# Fitting a nanobody to the surface of DinB

The site on damage-inducible protein DinB, from Actinomycetota, poses a mixed chemical problem. Its helices and loops place acidic and basic side chains beside histidines and hydrophobic groups, so a binder has to cover nonpolar surface while compensating the polar groups it takes out of water. All structures and outcomes here are computed, not measured, and real binding may differ.

Target sequence: MTISLETILRHMGWANQQIFSQMSHLPDEALGAYITNQEWHVAEILSHITRSADWYVYRISGRQVTETTMPTTMKDIKDLAKKLEKFDSELLELAKQSDRVIEVSRDGVITHWQAATILSQAVHHAIEHRCQAVTALEFKGYKAPDLDDYDVWGYELSTK

Starting nanobody: QVQLQESGGGLVQAGGSLRLSCAASGRTSSLYSTGWYRQAPGKEREFVATIYDVGFLAYADSVKGRFTISRDNAKNTVYLQMNSLKPEDTAVYYCAARDKDSVWGGRRGGPTPDYWGQGTQVTVSS

Structure prediction before any mutation:
């Protein structure tokens, strides 16, 4: 018996929901917050997290990507969070399968990756962009989620 | 695929106004965003403004309050209204667009446009 990806993927889903929930209480203007690159504003970051999770499910499972639109108000974040919850749950279910090689065709280039690599990328990608979004909010003076509210330690405690 | 064609560039005195147009053709329903970038001689290309398929707008700090991006969906055209022009606004202005298929998680460092126009020169004289 080996340590599996399940805990990491369960935390990812939980952490995404914690951070989206906290951000949904900010004023709509917070969607425009960025650090140095105005193209990486919070609305783009949150949409990118969600659409990427959808794409990773697609690449592993073959099910078609869905329509995910950029939020224009903080109310829209609640709908985005529901979609992301579904995608993160699908990634968790895929992690219960045996590993295999996935052919990925992108921009006319064919590459081959293990499903475990794609799942690992999904986790790291969400971590990096959650950090990016929180930092953009802090940099622009908004009340941003605290890491202690969505870290792995807090996740384990929440399941007790 | 999508083709982008800019128009409306030219010479204008400082304090004046100019309106750029970007006509899109091809599979335009696949676009996630359309926007404007500019490149002055000897400088790196920089972001100016973007309009997203859902209507969200983003502007560079240097143009905010002076430039307005807008869209006419019937004509598949995005406009950049440039008011209170300064000599520092002199550049080649590029229309650029991102495809919905390219916004997925990947190995890129940021929001990189998939389609670029040929560019139109804007010159602001003092």
């Amino acid at each position: 018996m080996t340590i599996s990806l399940e805990t990491i993927l369960r935390h990812m889903g939980w952490a995404n929901q914690q951070i989206f929930s906290q951000m949904s209480h900010l004023p709509d203007e917070a969607l425009g917050a960025y650090i140095t690159n105005q193209e990486w504003h919070v609305a783009e970051i949150l949409s990118h997290i969600t659409r990427s999770a959808d794409w990773y499910v697609y690449r592993i499972s073959g099910r078609q990507v869905t329509e995910t639109t950029m939020p224009t108000t903080m109310k829209d974040i609640k709908d985005l969070a529901k979609k992301l919850e579904k995608f993160d749950s699908e990634l968790l279910e895929l992690a219960k399968q045996s590993d295999r090689v996935i052919e990925v065709s992108r921009d006319g280039v064919i590459t081959h990756w293990q499903a475990a690599t794609i799942l690992s990328q999904a986790v790291h990608h969400a971590i990096e962009h959650r950090c990016q979004a929180v930092t953009a909010l802090e940099f622009k003076g908004y009340k941003a989620p605290d890491l202690d509210d969505y870290d792995v330690w807090g996740y384990e405690l929440s399941t007790k | 695929q999508v083709q982008l064609q800019e128009s409306g560039g030219g010479l204008v005195q400082a304090g004046g106004s100019l309106r750029l147009s970007c006509a899109a053709s091809g599979r335009t329903s696949s676009l996630y965003s359309t926007g404007w970038y500019r490149q002055a001689p000897g400088k790196e290309r920089e972001f100016v403004a973007t309009i997203y398929d859902v209507g969200f707008l983003a502007y560079a700090d240097s143009v905010k309050g002076r430039f307005t991006i807008s869209r006419d969906n019937a004509k598949n055209t995005v406009y950049l209204q440039m008011n209170s022009l300064k000599p520092e606004d002199t550049a080649v202005y590029y229309c650029a667009a991102r495809d919905k298929d390219s916004v997925w998680g990947g190995r890129r460092g940021g929001p990189t446009p998939d389609y670029w126009g040929q560019g139109t020169q804007v010159t602001v004289s003092s």

Residues are numbered sequentially along each chain, not by an antibody scheme. Each design is made from and compared with the parent, the best design so far.

## 1. Tyr32Ala

Binder Tyr32, in CDR1, hydrogen-bonds to target Ser47 and rests against Arg51 and Met70. What happens with alanine in its place?

Result: The design is predicted to bind far worse. It has no reliable modelled pose, but alanine presumably gives up both the ring's packing and the hydrogen bond.

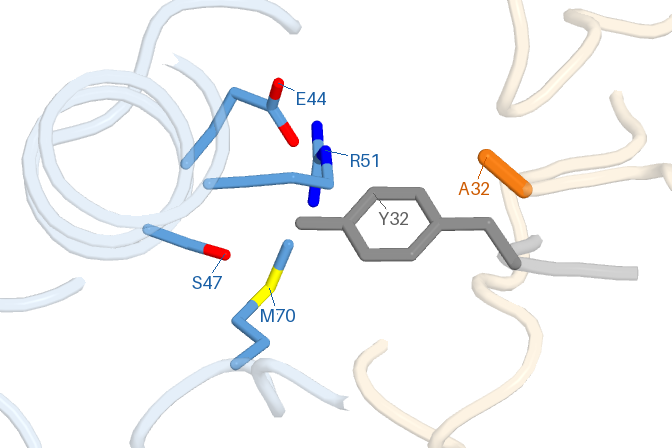
Tyr32Ala, with the old side chain gray, the new one orange, and target Glu44, Ser47, Arg51 and Met70 blue. These views use one predicted model apiece and draw its polar contacts as dashes; the discussion ignores those that don't recur across predictions.

## 2. Phe56Tyr and Gly105Ser

In the binder's CDR2, Phe56 lies against target Leu31, His41, Ala43, Met70 and Thr72. In CDR3, the Gly105 backbone hydrogen-bonds to target Ser52. What does a hydroxyl-bearing residue at each position do?

Result: The predicted effect is negative. The pose is uncertain, so contacts cannot show which substitution is responsible.

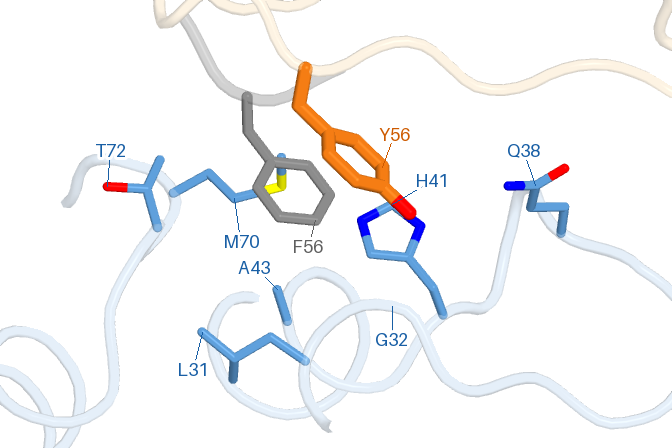
Phe56Tyr among target residues including Leu31, His41, Ala43 and Met70.

## 3. Tyr52Met and Trp104Asp

Binder Tyr52, in CDR2, hydrogen-bonds to target His41 and Glu44 and packs against His41 and Met70. Binder Trp104, in CDR3, touches target Trp55 and Val65, and its backbone bonds to Arg106. How does replacing both aromatics fare?

Result: This design ranks far worse and cannot be placed with confidence. Losing two rings probably costs packing, though their separate contributions are unknown.

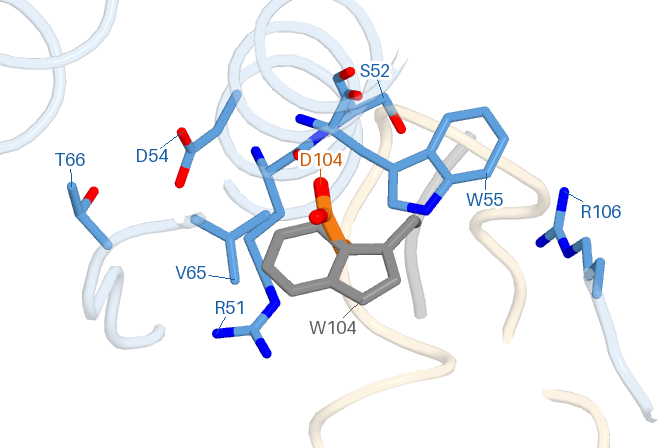
Trp104Asp, overlaid on the parent's pose, near target Trp55, Val65 and Arg106.

## 4. Tyr52Arg and Phe56Leu

The binder's Tyr52 and Phe56 both contact target His41 and Met70. What follows when they become arginine and leucine?

Result: A far weaker binder is expected. No dependable pose emerges, but flexible or branched side chains may cover this patch less well than flat rings.

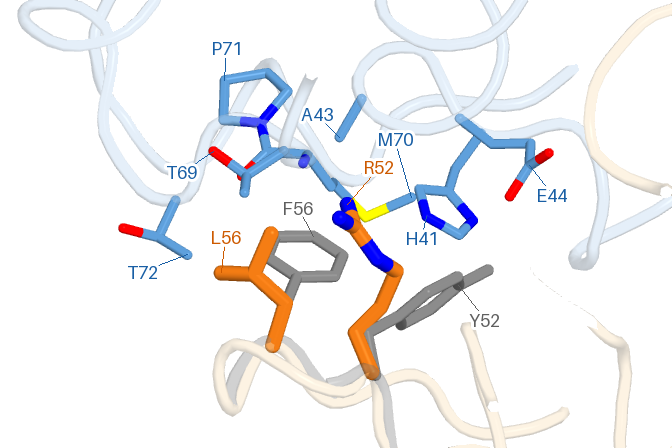
Tyr52Arg and Phe56Leu, overlaid on the parent's pose, near target His41, Glu44 and Met70.

## 5. Tyr52Phe

Phenylalanine keeps the ring of binder Tyr52 and omits its hydroxyl, a hydrogen-bonding partner for target His41 and Glu44. How does affinity respond?

Result: The substitution is expected to reduce affinity greatly. Although the pose is unresolved, so small a chemical change suggests that the hydroxyl matters.

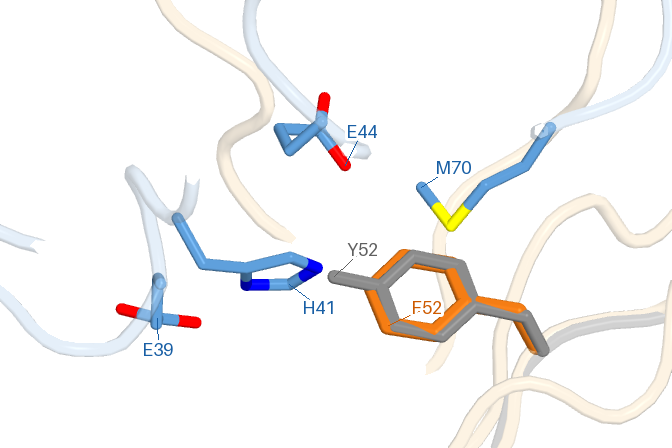
Tyr52Phe, overlaid on the parent's pose, beside target His41, Glu44 and Met70.

## 6. Arg98Glu

Binder Arg98, in CDR3, forms a salt bridge with target Glu44. What does reversing its charge do?

Result: The predicted effect is strongly negative, with no trustworthy pose. The likely cause is that attraction gives way to repulsion between two carboxylates.

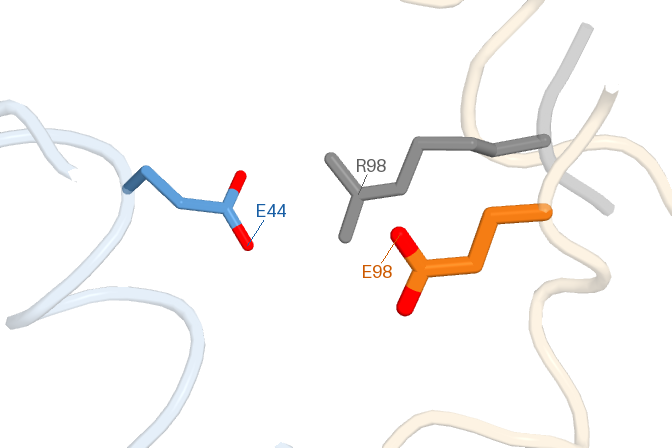
Arg98Glu beside target Glu44.

## 7. Tyr52Met

Methionine now replaces binder Tyr52 with no accompanying substitution. How does a flexible, nonpolar chain compare at the contact with target His41, Glu44 and Met70?

Result: It ranks far worse, and its placement is uncertain. This substitution is therefore damaging even with binder Trp104 intact, probably because methionine supplies neither ring nor hydroxyl.

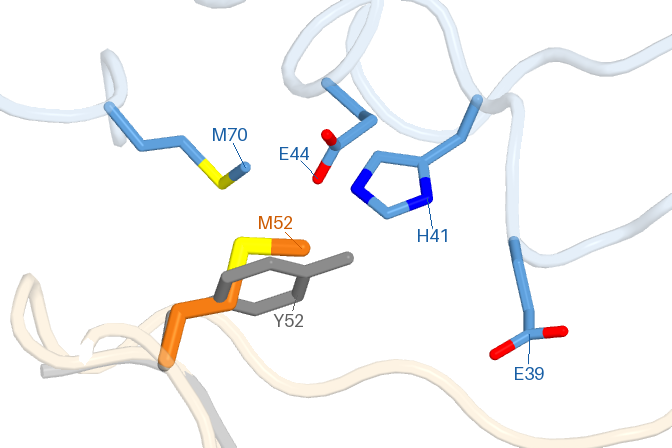
Tyr52Met, overlaid on the parent's pose, beside target His41, Glu44 and Met70.

## 8. Gly105Asp and Gly106Glu

Binder Gly105 bonds through its backbone to target Ser52, while its CDR3 neighbour Gly106 only grazes target Tyr56, Arg106 and His125. What do two acidic side chains do here?

Result: The design is predicted to bind better and becomes the parent. Asp105 packs against target Arg106 and forms a salt bridge with it, while Glu106 meets target Tyr56. Charge pairing and added contact plausibly help, but neither substitution can be credited alone.

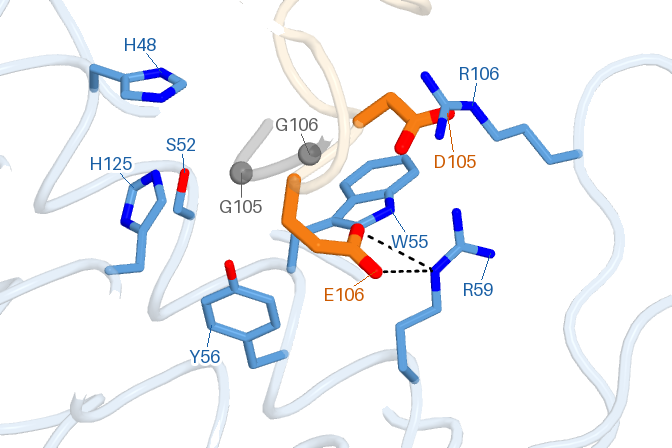
Gly105Asp and Gly106Glu near target Ser52, Tyr56, Arg106 and His125.

## 9. Ala58Asn

Binder Ala58, in CDR2, scarcely reaches target His41. What is the effect of a longer, polar side chain?

Result: Asparagine is expected to enhance affinity and is carried forward. It hydrogen-bonds to the backbone of target Gln38 and packs against His41, while binder Asp61 gains a backbone hydrogen bond to Gln38. The amide seems to span a gap that a methyl group cannot.

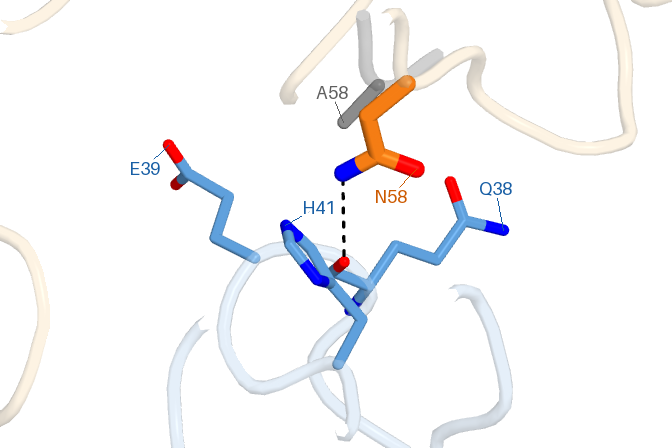
Ala58Asn with target Gln38, Glu39 and His41.

## 10. Tyr52His and Glu106Arg

In this parent, Tyr52 hydrogen-bonds to target His41 and touches Met70, and binder Glu106 rests on target Tyr56. How do histidine and arginine compare?

Result: The pair ranks far worse. Binder His52 keeps the Met70 contact but loses His41, and the new arginine only brushes target His125 and His129. These losses apparently outweigh a hydrogen bond gained between binder Tyr32 and target Ser47.

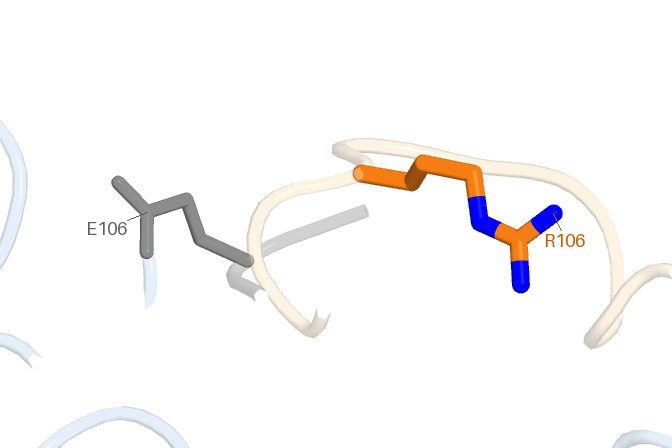
Glu106Arg, with the parent overlaid on the new pose and no target residue near enough to draw.

## 11. Val54Ser

The parent's Val54, in CDR2, sits against target Thr72. What happens when it becomes smaller and polar?

Result: The predicted effect is positive, making this the new parent. Ser54 packs against target Met70 and hydrogen-bonds to its backbone, and binder Glu106 gains contact with target His125. A hydroxyl probably suits this loop because it can pair with the backbone, as valine's side chain cannot.

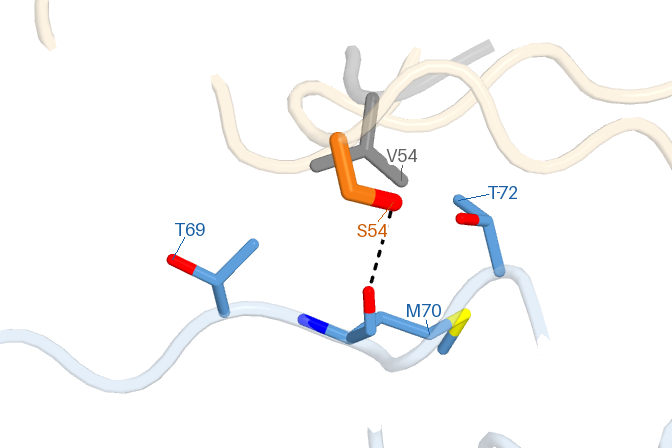
Val54Ser with target Thr69, Met70 and Thr72.

## 12. Tyr52Trp

Binder Tyr52 still bonds to target His41 and lies against His41 and Met70. How does a larger aromatic fare?

Result: This is expected to be a much weaker binder. Tryptophan touches both residues but lacks the hydrogen bond, and binder Glu106 loses its contact with target His125. As with phenylalanine, a ring alone appears insufficient.

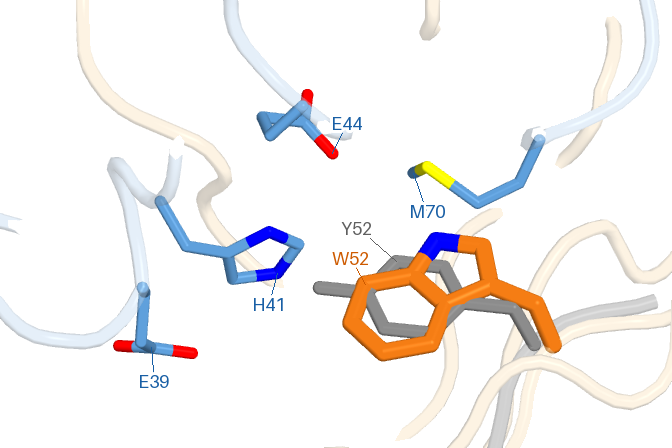
Tyr52Trp with target Glu39, His41, Glu44 and Met70.

## 13. Phe56Ser

Binder Phe56 fills the space among target Leu31, His41, Ala43, Met70 and Thr72. What does serine do there?

Result: The design is predicted to bind far worse. Serine merely skims target Met70, Pro71 and Thr72. Target His41 loses its hydrogen bond with binder Tyr52 and its packing with Asn58, and binder Trp104 loses a backbone bond to target Ser52. The phenyl ring may thus support other contacts besides making its own.

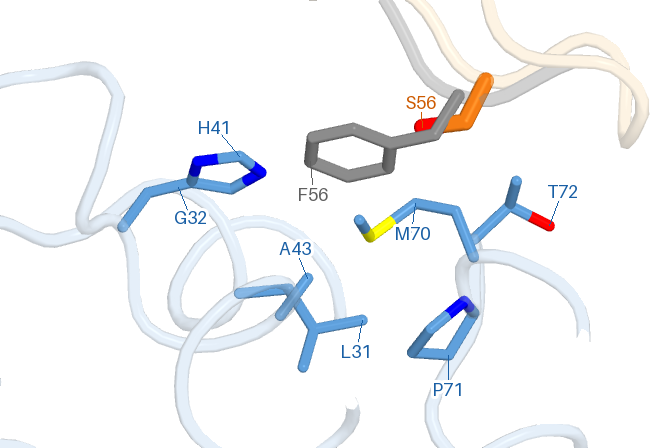
Phe56Ser near target Leu31, His41, Met70, Pro71 and Thr72.

## 14. Phe56Trp

The same target patch, from Leu31 across to Thr72, now meets tryptophan instead of binder Phe56. What does the extra ring area bring?

Result: It ranks worse. Tryptophan keeps phenylalanine's partners and adds target Gly32, and binder Asp61 gains a hydrogen bond to target Gln38. However, binder Asn58 no longer packs against target His41, and Trp104 loses its backbone bond to target Ser52. The added bulk may shift the binder's seating.

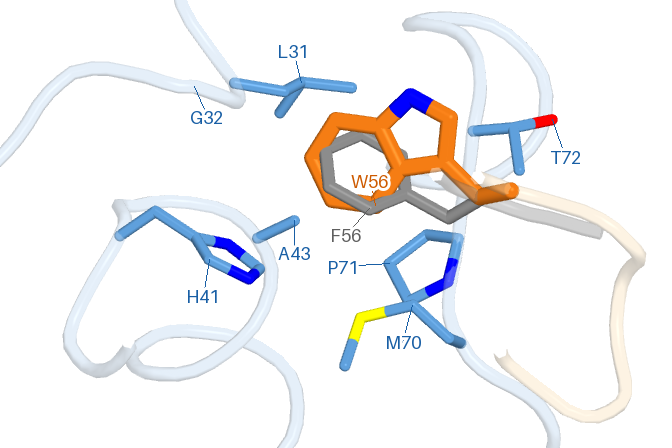
Phe56Trp near target Leu31, Gly32, His41 and Met70.

## 15. Val103Ile

Binder Val103, in CDR3, touches target Arg51 and makes a backbone hydrogen bond to His48. What does one more carbon do?

Result: Predicted binding is essentially unchanged, and the parent stays. Isoleucine makes no consistent target contact, so the contacts do not explain this tolerance.

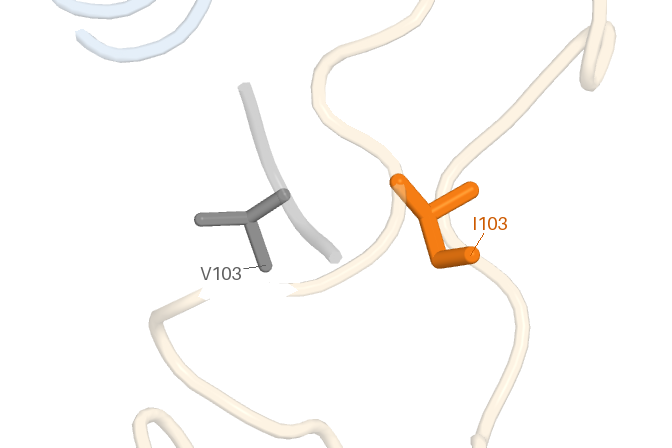
Val103Ile, with the parent overlaid on the new pose and no target residue near enough to draw.

## 16. Ser54Arg and Asp105Gly

Binder Ser54 bonds to the backbone of target Met70, and binder Asp105 pairs with target Arg106. What happens with arginine at the first position and glycine restored at the second?

Result: Together they are expected to reduce affinity sharply. Arg54 touches target Thr69 instead, and Gly105 makes backbone bonds to target Ser52 and Tyr56. Binder Trp104 loses its bond to target Ser52, and Glu106 its packing with target His125. Losing the Met70 bond, the salt bridge or both could be responsible.

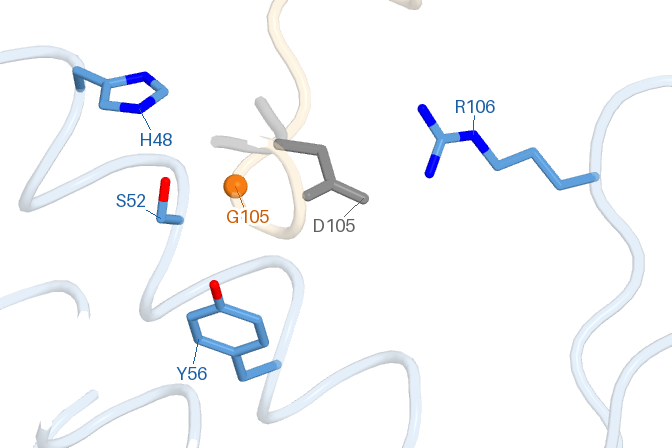
Asp105Gly with target His48, Ser52, Tyr56 and Arg106.

## 17. Ser54Asp

Aspartate puts a negative charge where binder Ser54 meets target Met70 and its backbone. How does this design rank?

Result: It ranks far worse. Asp54 keeps the backbone bond and touches target Thr69 and Met70. Target His41 gains a hydrogen bond with binder Asn58 but loses the one with Tyr52, while binder Trp104 and Glu106 again lose their links to target Ser52 and His125. A larger, charged group may unsettle the wider interface.

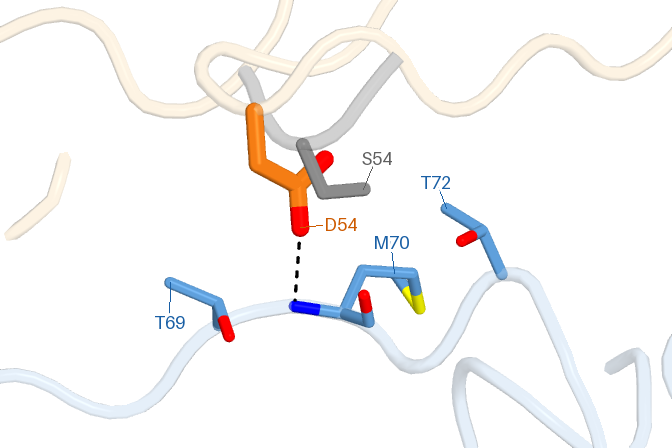
Ser54Asp with target Thr69, Met70 and Thr72.

## 18. Glu106Ile

In the current parent, Glu106 hydrogen-bonds to target Tyr56 and lies against Gln121 and His125. What does a hydrophobic replacement do?

Result: The predicted effect is about neutral, and the parent is kept. Isoleucine contacts target Trp113 instead, while binder Arg98 comes near the likewise positive target Arg51. The new packing may offset what is lost.

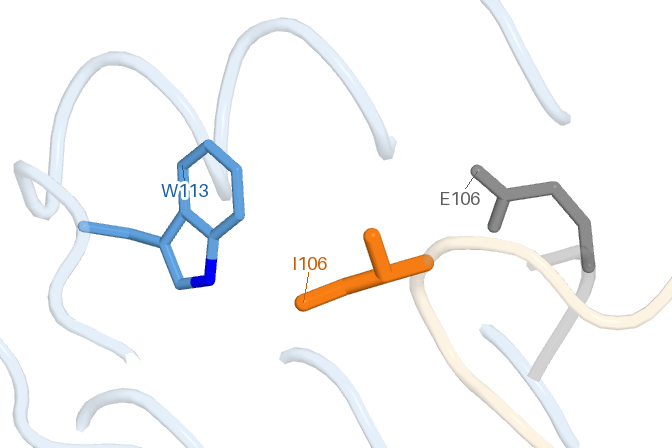
Glu106Ile beside target Trp113, with the parent overlaid on the new pose.

## What the target wants from a binder

Design 11 is the best overall. It carries Val54Ser, Ala58Asn, Gly105Asp and Gly106Glu and is predicted to bind far better than the start.

Its sequence: QVQLQESGGGLVQAGGSLRLSCAASGRTSSLYSTGWYRQAPGKEREFVATIYDSGFLNYADSVKGRFTISRDNAKNTVYLQMNSLKPEDTAVYYCAARDKDSVWDERRGGPTPDYWGQGTQVTVSS

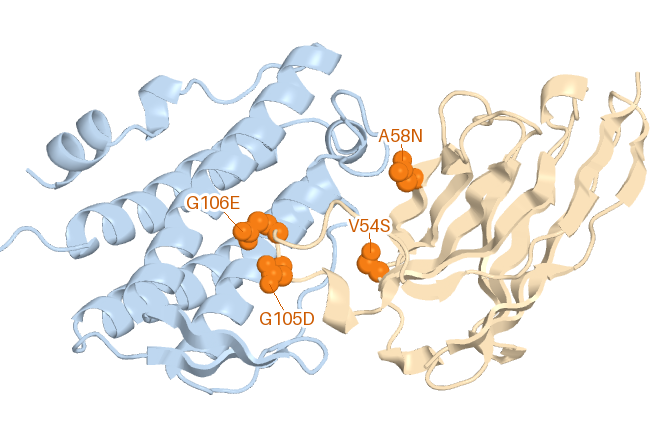
The whole complex, with the target pale blue, the binder pale orange and side chains that differ from the start as orange spheres.

The predictions favor binder aromatics around target His41 and Met70: Tyr32, Tyr52 with its hydroxyl, and Phe56, which outranks both serine and tryptophan. Nearby, they favor compact, neutral polar residues that reach the target's backbone, namely Ser54 and Asn58. The binder's framework Tyr37 and Phe47 also contact target Glu39, though neither is varied here.

In CDR3, the predictions favor Arg98 opposite target Glu44, along with the Asp105 and Glu106 pair, in which Asp105 meets target Arg106. Binder positions 103 and 106 both tolerate isoleucine.

On the same computed evidence, the binder changes to avoid are trimming the aromatics, replacing Tyr52, enlarging Phe56, reversing the charge at 98 and placing a charged side chain at 54.